The target is an archaeal mannose-6-phosphate isomerase type II C-terminal domain-containing protein.

Target sequence: MKIIDKPWGREISLFNNGHVRAKIIEINPGQKLSLQYHNKKIEFLAWIDGSGEIILGNKKRAYNKDTDNKGVMIFPKTRHRFMSTKTEKVRYLELSVGSDLDIIRIEDNYGRINE

Starting nanobody, numbered sequentially along the chain: QVQLVESGGGLVQAGGSLRLSCAASGRLDNVEAMGWFRQAQGKEREFVATIFLGDSYTYYTNSVKGRFTISRDDATNTVYLQMNSLKPEDTAIYYCAALLHKDNTSVTRPSDYDYWGQGTQVTVSS

Predicted complex (target, then binder):
């Protein structure tokens, strides 16, 4: 398994053959990933533990030990953002099919010019 | 090819309003989004606002939220920037830009935009 540190937390790569990926996304308290979408990439996101929220399209959904934590599909062109809460980290499982270069970023708090 | 023509710039007192227009023509079927950028004297071009042509989703830089509104007239392929409550800090050349459908881009990054208008000057006096 490979661990990739990020300004907001870390990614733990479980599998990656260039087309299919599985990873754990750990988000430190009070942090958020970019608001983005994909042209062709399809993702599945499932909550593992901790406390977070996601934006999916025009809706916000909370994930914690007290919520209905059904996993979600993220289809092409759907704007999304993954976040922790202010006080707790959160972990998500992400499965995806498509290219890692298939990203259109709308808002990015960390200036990821080199990614 | 896409051509963009801005209009509506000018001199206005602080607190005033202006509406910028960007008329788009040419091959628009591959345009994902249109945006407004601005460049003040001696500074780099910075993001102001964007509108996605598929669903009219809009996004604004923080300093203009609640004051500026980007909109589109589909019948005329014209994008507007309504600028209210103008401040001297809004003084700049305003550019319309078109982002083609492609991967690994950011709507806030000027270098990712494929077509640009000539710019229109907005000057806000105190």

All structures and outcomes here are computed predictions, untested by experiment.

## Round 1: Thr105Gln

Problem: What binding outcome is expected for Thr105Gln in CDR3, relative to the starting nanobody?

Solution: Binding is predicted to be comparable, so the starting nanobody remains the working design. Threonine and glutamine both form backbone-to-backbone hydrogen bonds with target Ile103 and Arg105. Glutamine adds packing against target Ile104 and binder Asp103 reaches target Leu101, but binder Lys102 loses its backbone hydrogen bond to target Asn39.

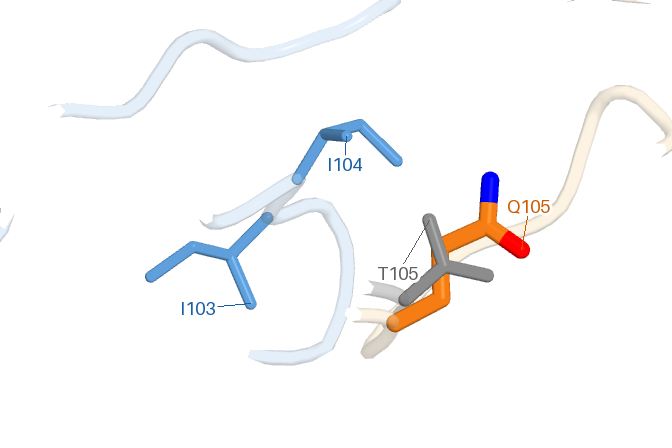
Thr105Gln is shown with the old side chain gray, the new one orange, and target Ile103 and Ile104 blue. Each close-up shows one of several predicted models, with close polar atoms joined by dashes; the text goes by what most predictions agree on, which may be fewer bonds.

## Round 2: Tyr59Ile

Problem: Would Tyr59Ile in CDR2 strengthen the binder's grip?

Solution: No, the predicted grip weakens, and tyrosine stays. It lies against target Ile106 and Glu107 and hydrogen bonds to the latter. The variant cannot be placed reliably, perhaps because isoleucine supplies neither the broad ring nor the hydroxyl.

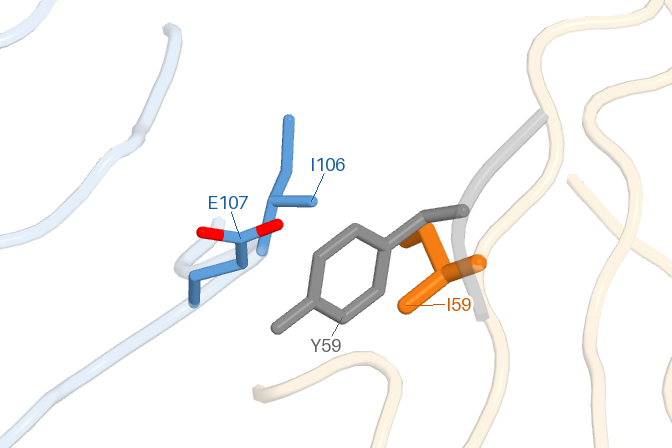
Tyr59Ile is shown beside target Ile106 and Glu107.

## Round 3: Asp103Met

Problem: A colleague asks whether Asp103Met in CDR3 makes binding poorer or stronger than in the working design. What is your opinion?

Solution: Predicted binding is comparable, and the edit is set aside. Aspartate hydrogen bonds to target Asn39 but sits against target Asp102, another negative charge. Methionine gives up that bond, removes the repulsion and touches target Leu101 and Asp102, so gains and losses may cancel.

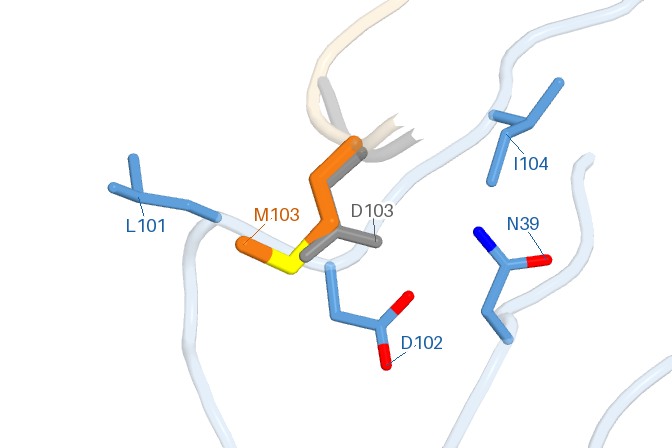
Asp103Met is shown with target Asn39, Leu101 and Asp102.

## Round 4: Tyr57Leu

Problem: What is predicted for complex formation with Tyr57Leu in CDR2?

Solution: Complex formation is predicted to be strongly disfavoured, so tyrosine is retained. It rests against target Arg79 and Ile106, while the leucine variant has no dependable modelled pose. A large, flat ring probably covers these two side chains better than a short, branched group can.

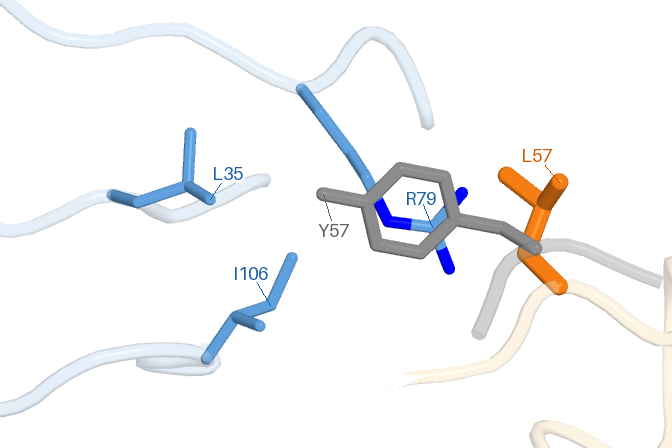
Tyr57Leu is shown among target Leu35, Arg79 and Ile106.

## Round 5: Asn104Gly

Problem: Does Asn104Gly in CDR3 improve recognition of the target?

Solution: No, predicted recognition worsens greatly, and the edit is dropped. Asparagine pairs its backbone with those of target Leu101 and Ile103. Glycine could in principle do the same, yet no convincing complex emerges. Its flexibility may make this stretch harder to hold in the pairing shape.

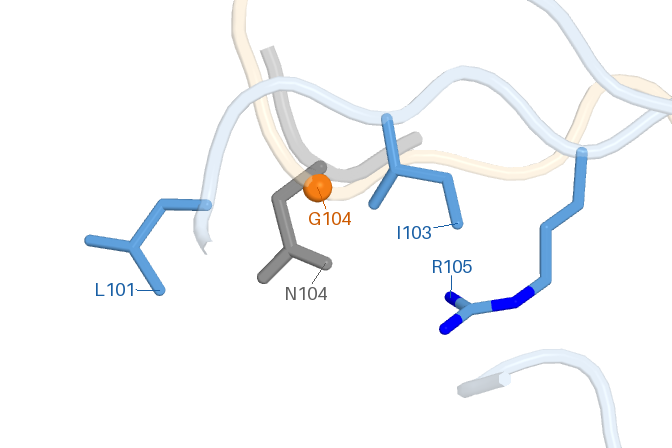
Asn104Gly is shown with target Leu101, Ile103 and Arg105.

## Round 6: His101Asp and Val107Trp

Problem: Are His101Asp and Val107Trp, together in CDR3, enhancing, neutral or detrimental for affinity?

Solution: They are predicted to be strongly detrimental, and neither is kept. Histidine touches target Asn39, while valine lies against target Ile106 and pairs with the backbone of target Arg105. The variant's placement is uncertain. Tryptophan may crowd the paired backbones, or the new negative charge may be unwelcome, but the effects cannot be separated.

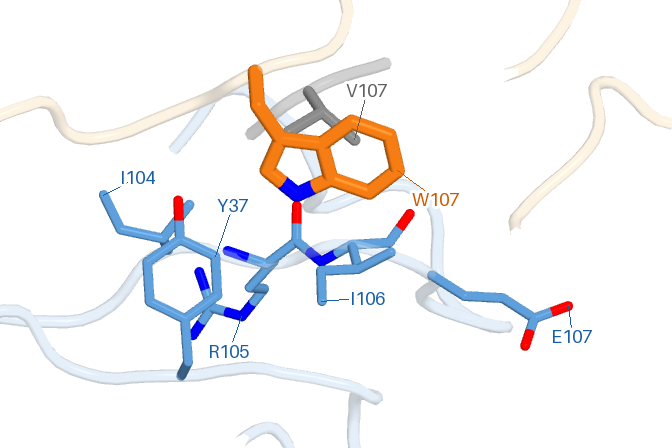
Val107Trp is shown near target Tyr37, Arg105 and Ile106.

## Round 7: Asp103Asn

Problem: What binding outcome is expected for Asp103Asn in CDR3, relative to the working design?

Solution: Binding is expected to be comparable, so aspartate stays. Asparagine preserves the hydrogen bond to target Asn39 and the contact with target Asp102 while removing the charge. This suggests that the neighbouring negative charges cost little.

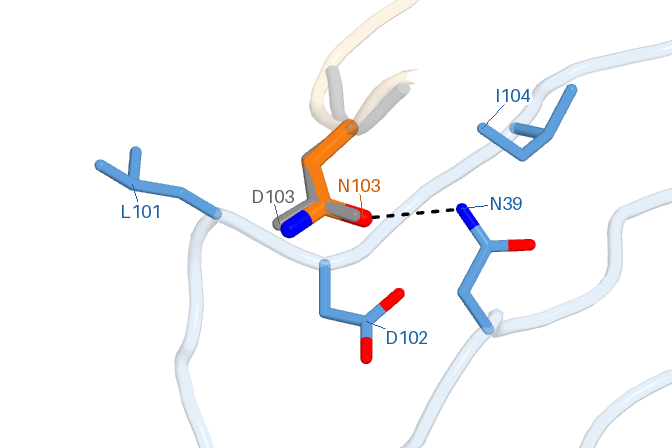
Asp103Asn is shown beside target Asn39, Leu101 and Asp102.

## Round 8: Phe52Trp and Asn104Tyr

Problem: Would Phe52Trp in CDR2 with Asn104Tyr in CDR3 tighten the binder's hold?

Solution: No, the modelled hold weakens, and both are discarded. Phenylalanine nestles against target Tyr37 and Ile106, and asparagine makes backbone bonds to target Leu101 and Ile103. Either larger replacement might fit poorly, but the variant yields no trustworthy pose, and neither edit can be singled out.

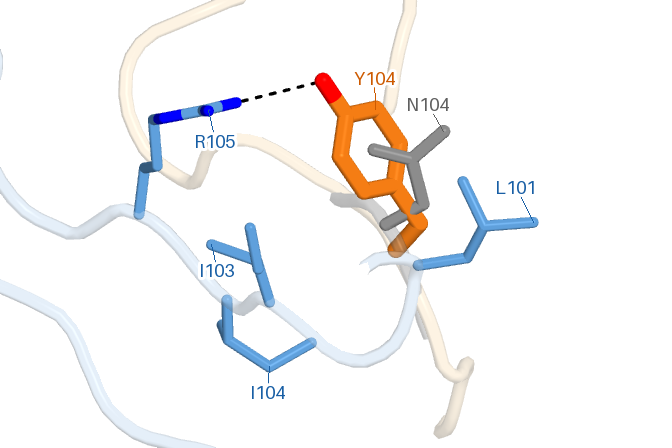
Asn104Tyr is shown with target Leu101, Ile103 and Arg105.

## Round 9: Gly54Phe

Problem: A colleague wonders how the CDR2 variant Gly54Phe compares with the working design. What is your view?

Solution: It is predicted to bind more strongly and becomes the working design. Glycine has no lasting target contact, whereas phenylalanine meets target Tyr37 and Lys77, whose ring and hydrocarbon stem plausibly suit an aromatic partner. Elsewhere, target Asn39 hydrogen bonds to binder His101 instead of binder Lys102 and Asp103, and that aspartate gains contact with target Leu101.

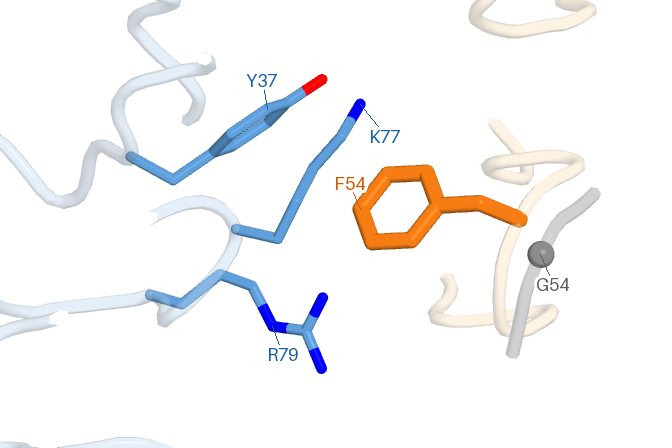
Gly54Phe is shown with target Tyr37, Lys77 and Arg79.

## Round 10: Thr105Leu and Val107Gln

Problem: How are Thr105Leu and Val107Gln in CDR3 predicted to affect complex formation?

Solution: It is predicted to be heavily disfavoured, and the pair is dropped. Threonine pairs with the target backbone at Ile103 and Arg105, and valine at Arg105, but the variant has no reliable pose. Polar glutamine may be a poor substitute for valine against target Ile106, although leucine could also contribute.

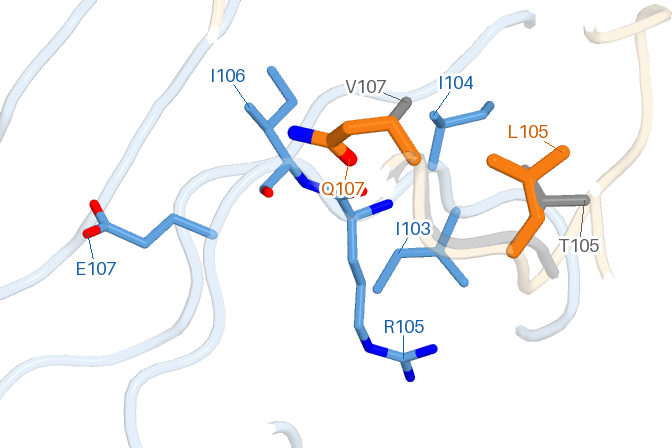
Thr105Leu and Val107Gln are laid onto the earlier design's pose beside target Ile103 through Glu107.

## Round 11: Asp112His

Problem: Does Asp112His in CDR3 confer better recognition of the target?

Solution: Yes, predicted recognition improves, and the edit joins the working design. It removes a negative charge, but neither residue touches the target consistently, so the contacts do not explain the gain.

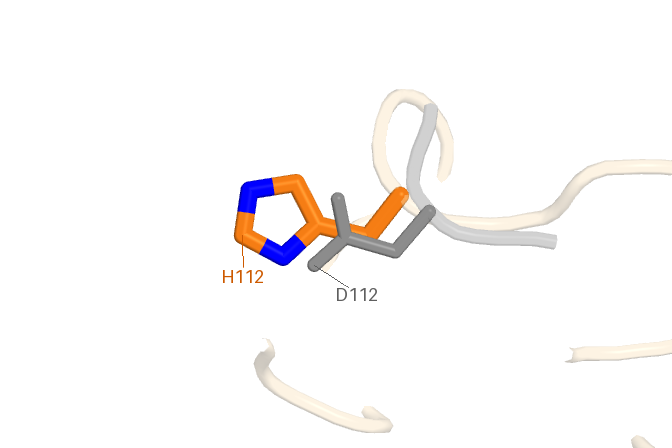
Asp112His is shown with no target residue close enough to draw.

## Round 12: Asp103Leu

Problem: Is the effect of Asp103Leu in CDR3 on affinity enhancing, neutral or detrimental?

Solution: The computed effect is neutral, and aspartate remains. Both residues lean on target Leu101 and Asp102. As with methionine and asparagine, removing the charge brings no clear benefit, which suggests a tolerant position.

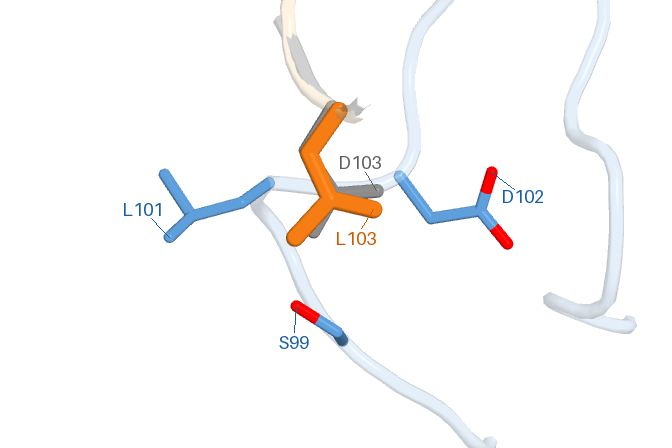
Asp103Leu is shown near target Ser99, Leu101 and Asp102.

## Round 13: Tyr57His and Tyr59His

Problem: What is expected of Tyr57His with Tyr59His in CDR2, relative to the working design?

Solution: Binding is expected to be severely impaired, so both tyrosines stay. Between them they cover target Arg79, Ile106 and Glu107 and hydrogen bond to the glutamate. The variant cannot be positioned with confidence. Smaller, more polar histidine rings may cover this surface poorly, though each edit's share is unknown.

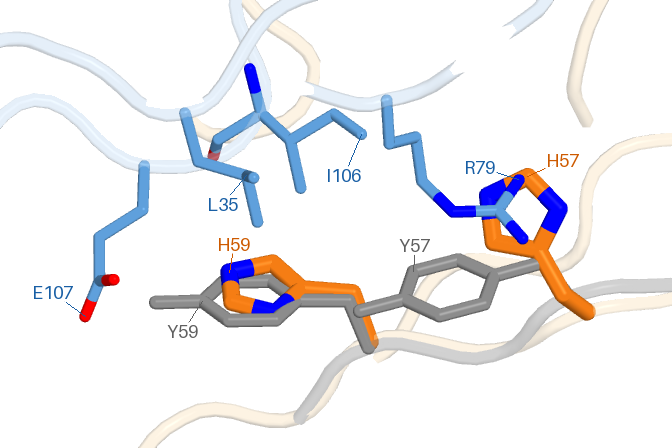
Tyr57His and Tyr59His are laid onto the earlier design's pose near target Arg79, Ile106 and Glu107.

## Round 14: Thr105Ile

Problem: Would Thr105Ile in CDR3 give a firmer grip on the target?

Solution: No, predicted binding stays roughly where it is, and the edit is not adopted. Isoleucine keeps the backbone bonds to target Ile103 and Arg105 and adds contact with target Ile104, while binder His101 loses its hydrogen bond to target Asn39. As with glutamine, the extra packing yields no net gain.

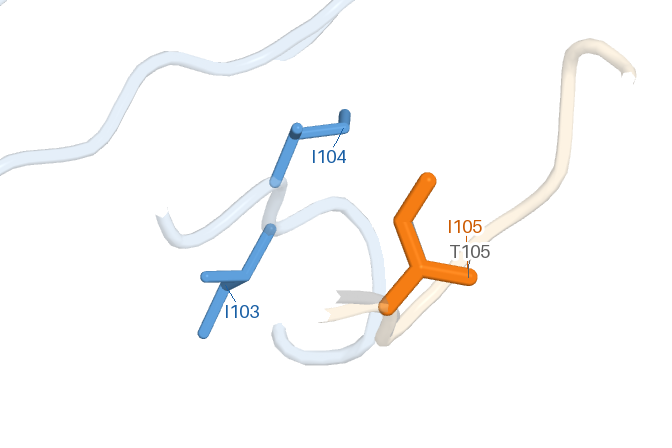
Thr105Ile is shown beside target Ile103 and Ile104.

## Round 15: Thr105Val and Ser106Thr

Problem: A colleague asks whether Thr105Val with Ser106Thr in CDR3 weakens or strengthens binding. What do you think?

Solution: Predicted binding is stronger than in the working design, and both are kept. Valine preserves the backbone pairing and adds contact with target Ile104. Serine only grazes target Arg105, whereas threonine settles against it, perhaps through its extra methyl group. Binder His101 loses its hydrogen bond to target Asn39. Neither edit is tested alone, so the credit belongs to the pair.

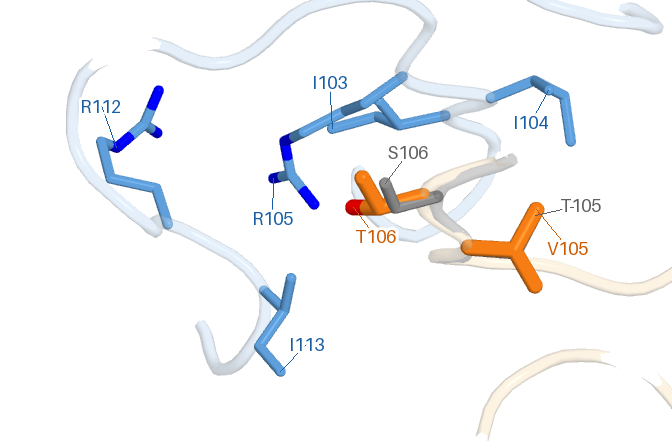
Thr105Val and Ser106Thr are shown with target Ile103, Ile104 and Arg105.

## What the target wants

The best design carries Gly54Phe, Thr105Val, Ser106Thr and Asp112His. Its interface is modelled with confidence, and it is predicted to bind far better than the starting nanobody.

Final sequence: QVQLVESGGGLVQAGGSLRLSCAASGRLDNVEAMGWFRQAQGKEREFVATIFLFDSYTYYTNSVKGRFTISRDDATNTVYLQMNSLKPEDTAIYYCAALLHKDNVTVTRPSHYDYWGQGTQVTVSS

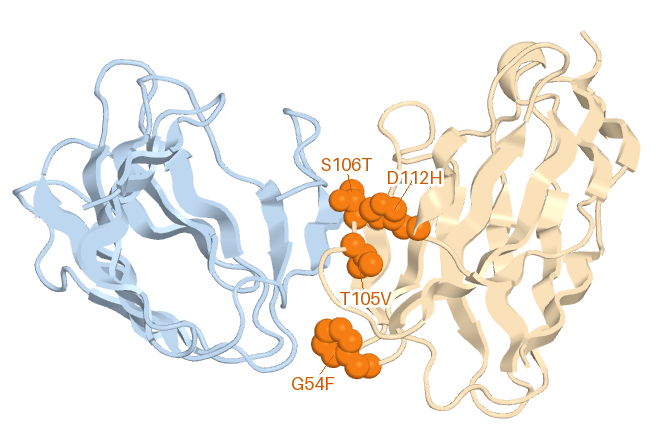
The final complex shows the target in pale blue, the binder in pale orange, and side chains that differ from the start as orange spheres.

The predictions favour an aromatic CDR2. Binder Phe52, Tyr57 and Tyr59 gather around target Ile106, and binder Phe54 extends the patch to target Tyr37 and Lys77. Polar support, untested by edits, comes from a salt bridge between binder Asp55 and target Arg79, and from hydrogen bonds between binder Glu32 and target Tyr37 and Asn39.

In CDR3, they favour backbone pairing of binder Asn104, Val105 and Val107 with target Leu101, Ile103 and Arg105, with compact, branched side chains at binder positions 105 to 107. Binder position 103 accepts charged, polar or hydrophobic residues, and position 105 also tolerates glutamine. Histidine is preferred to aspartate at binder position 112, for unclear reasons.

The predictions argue against smaller replacements for binder Tyr57 and Tyr59, and against glycine at binder position 104. Tryptophan or glutamine at binder position 107, and added bulk at 52 and 104, also call for caution, though that evidence comes only from paired edits.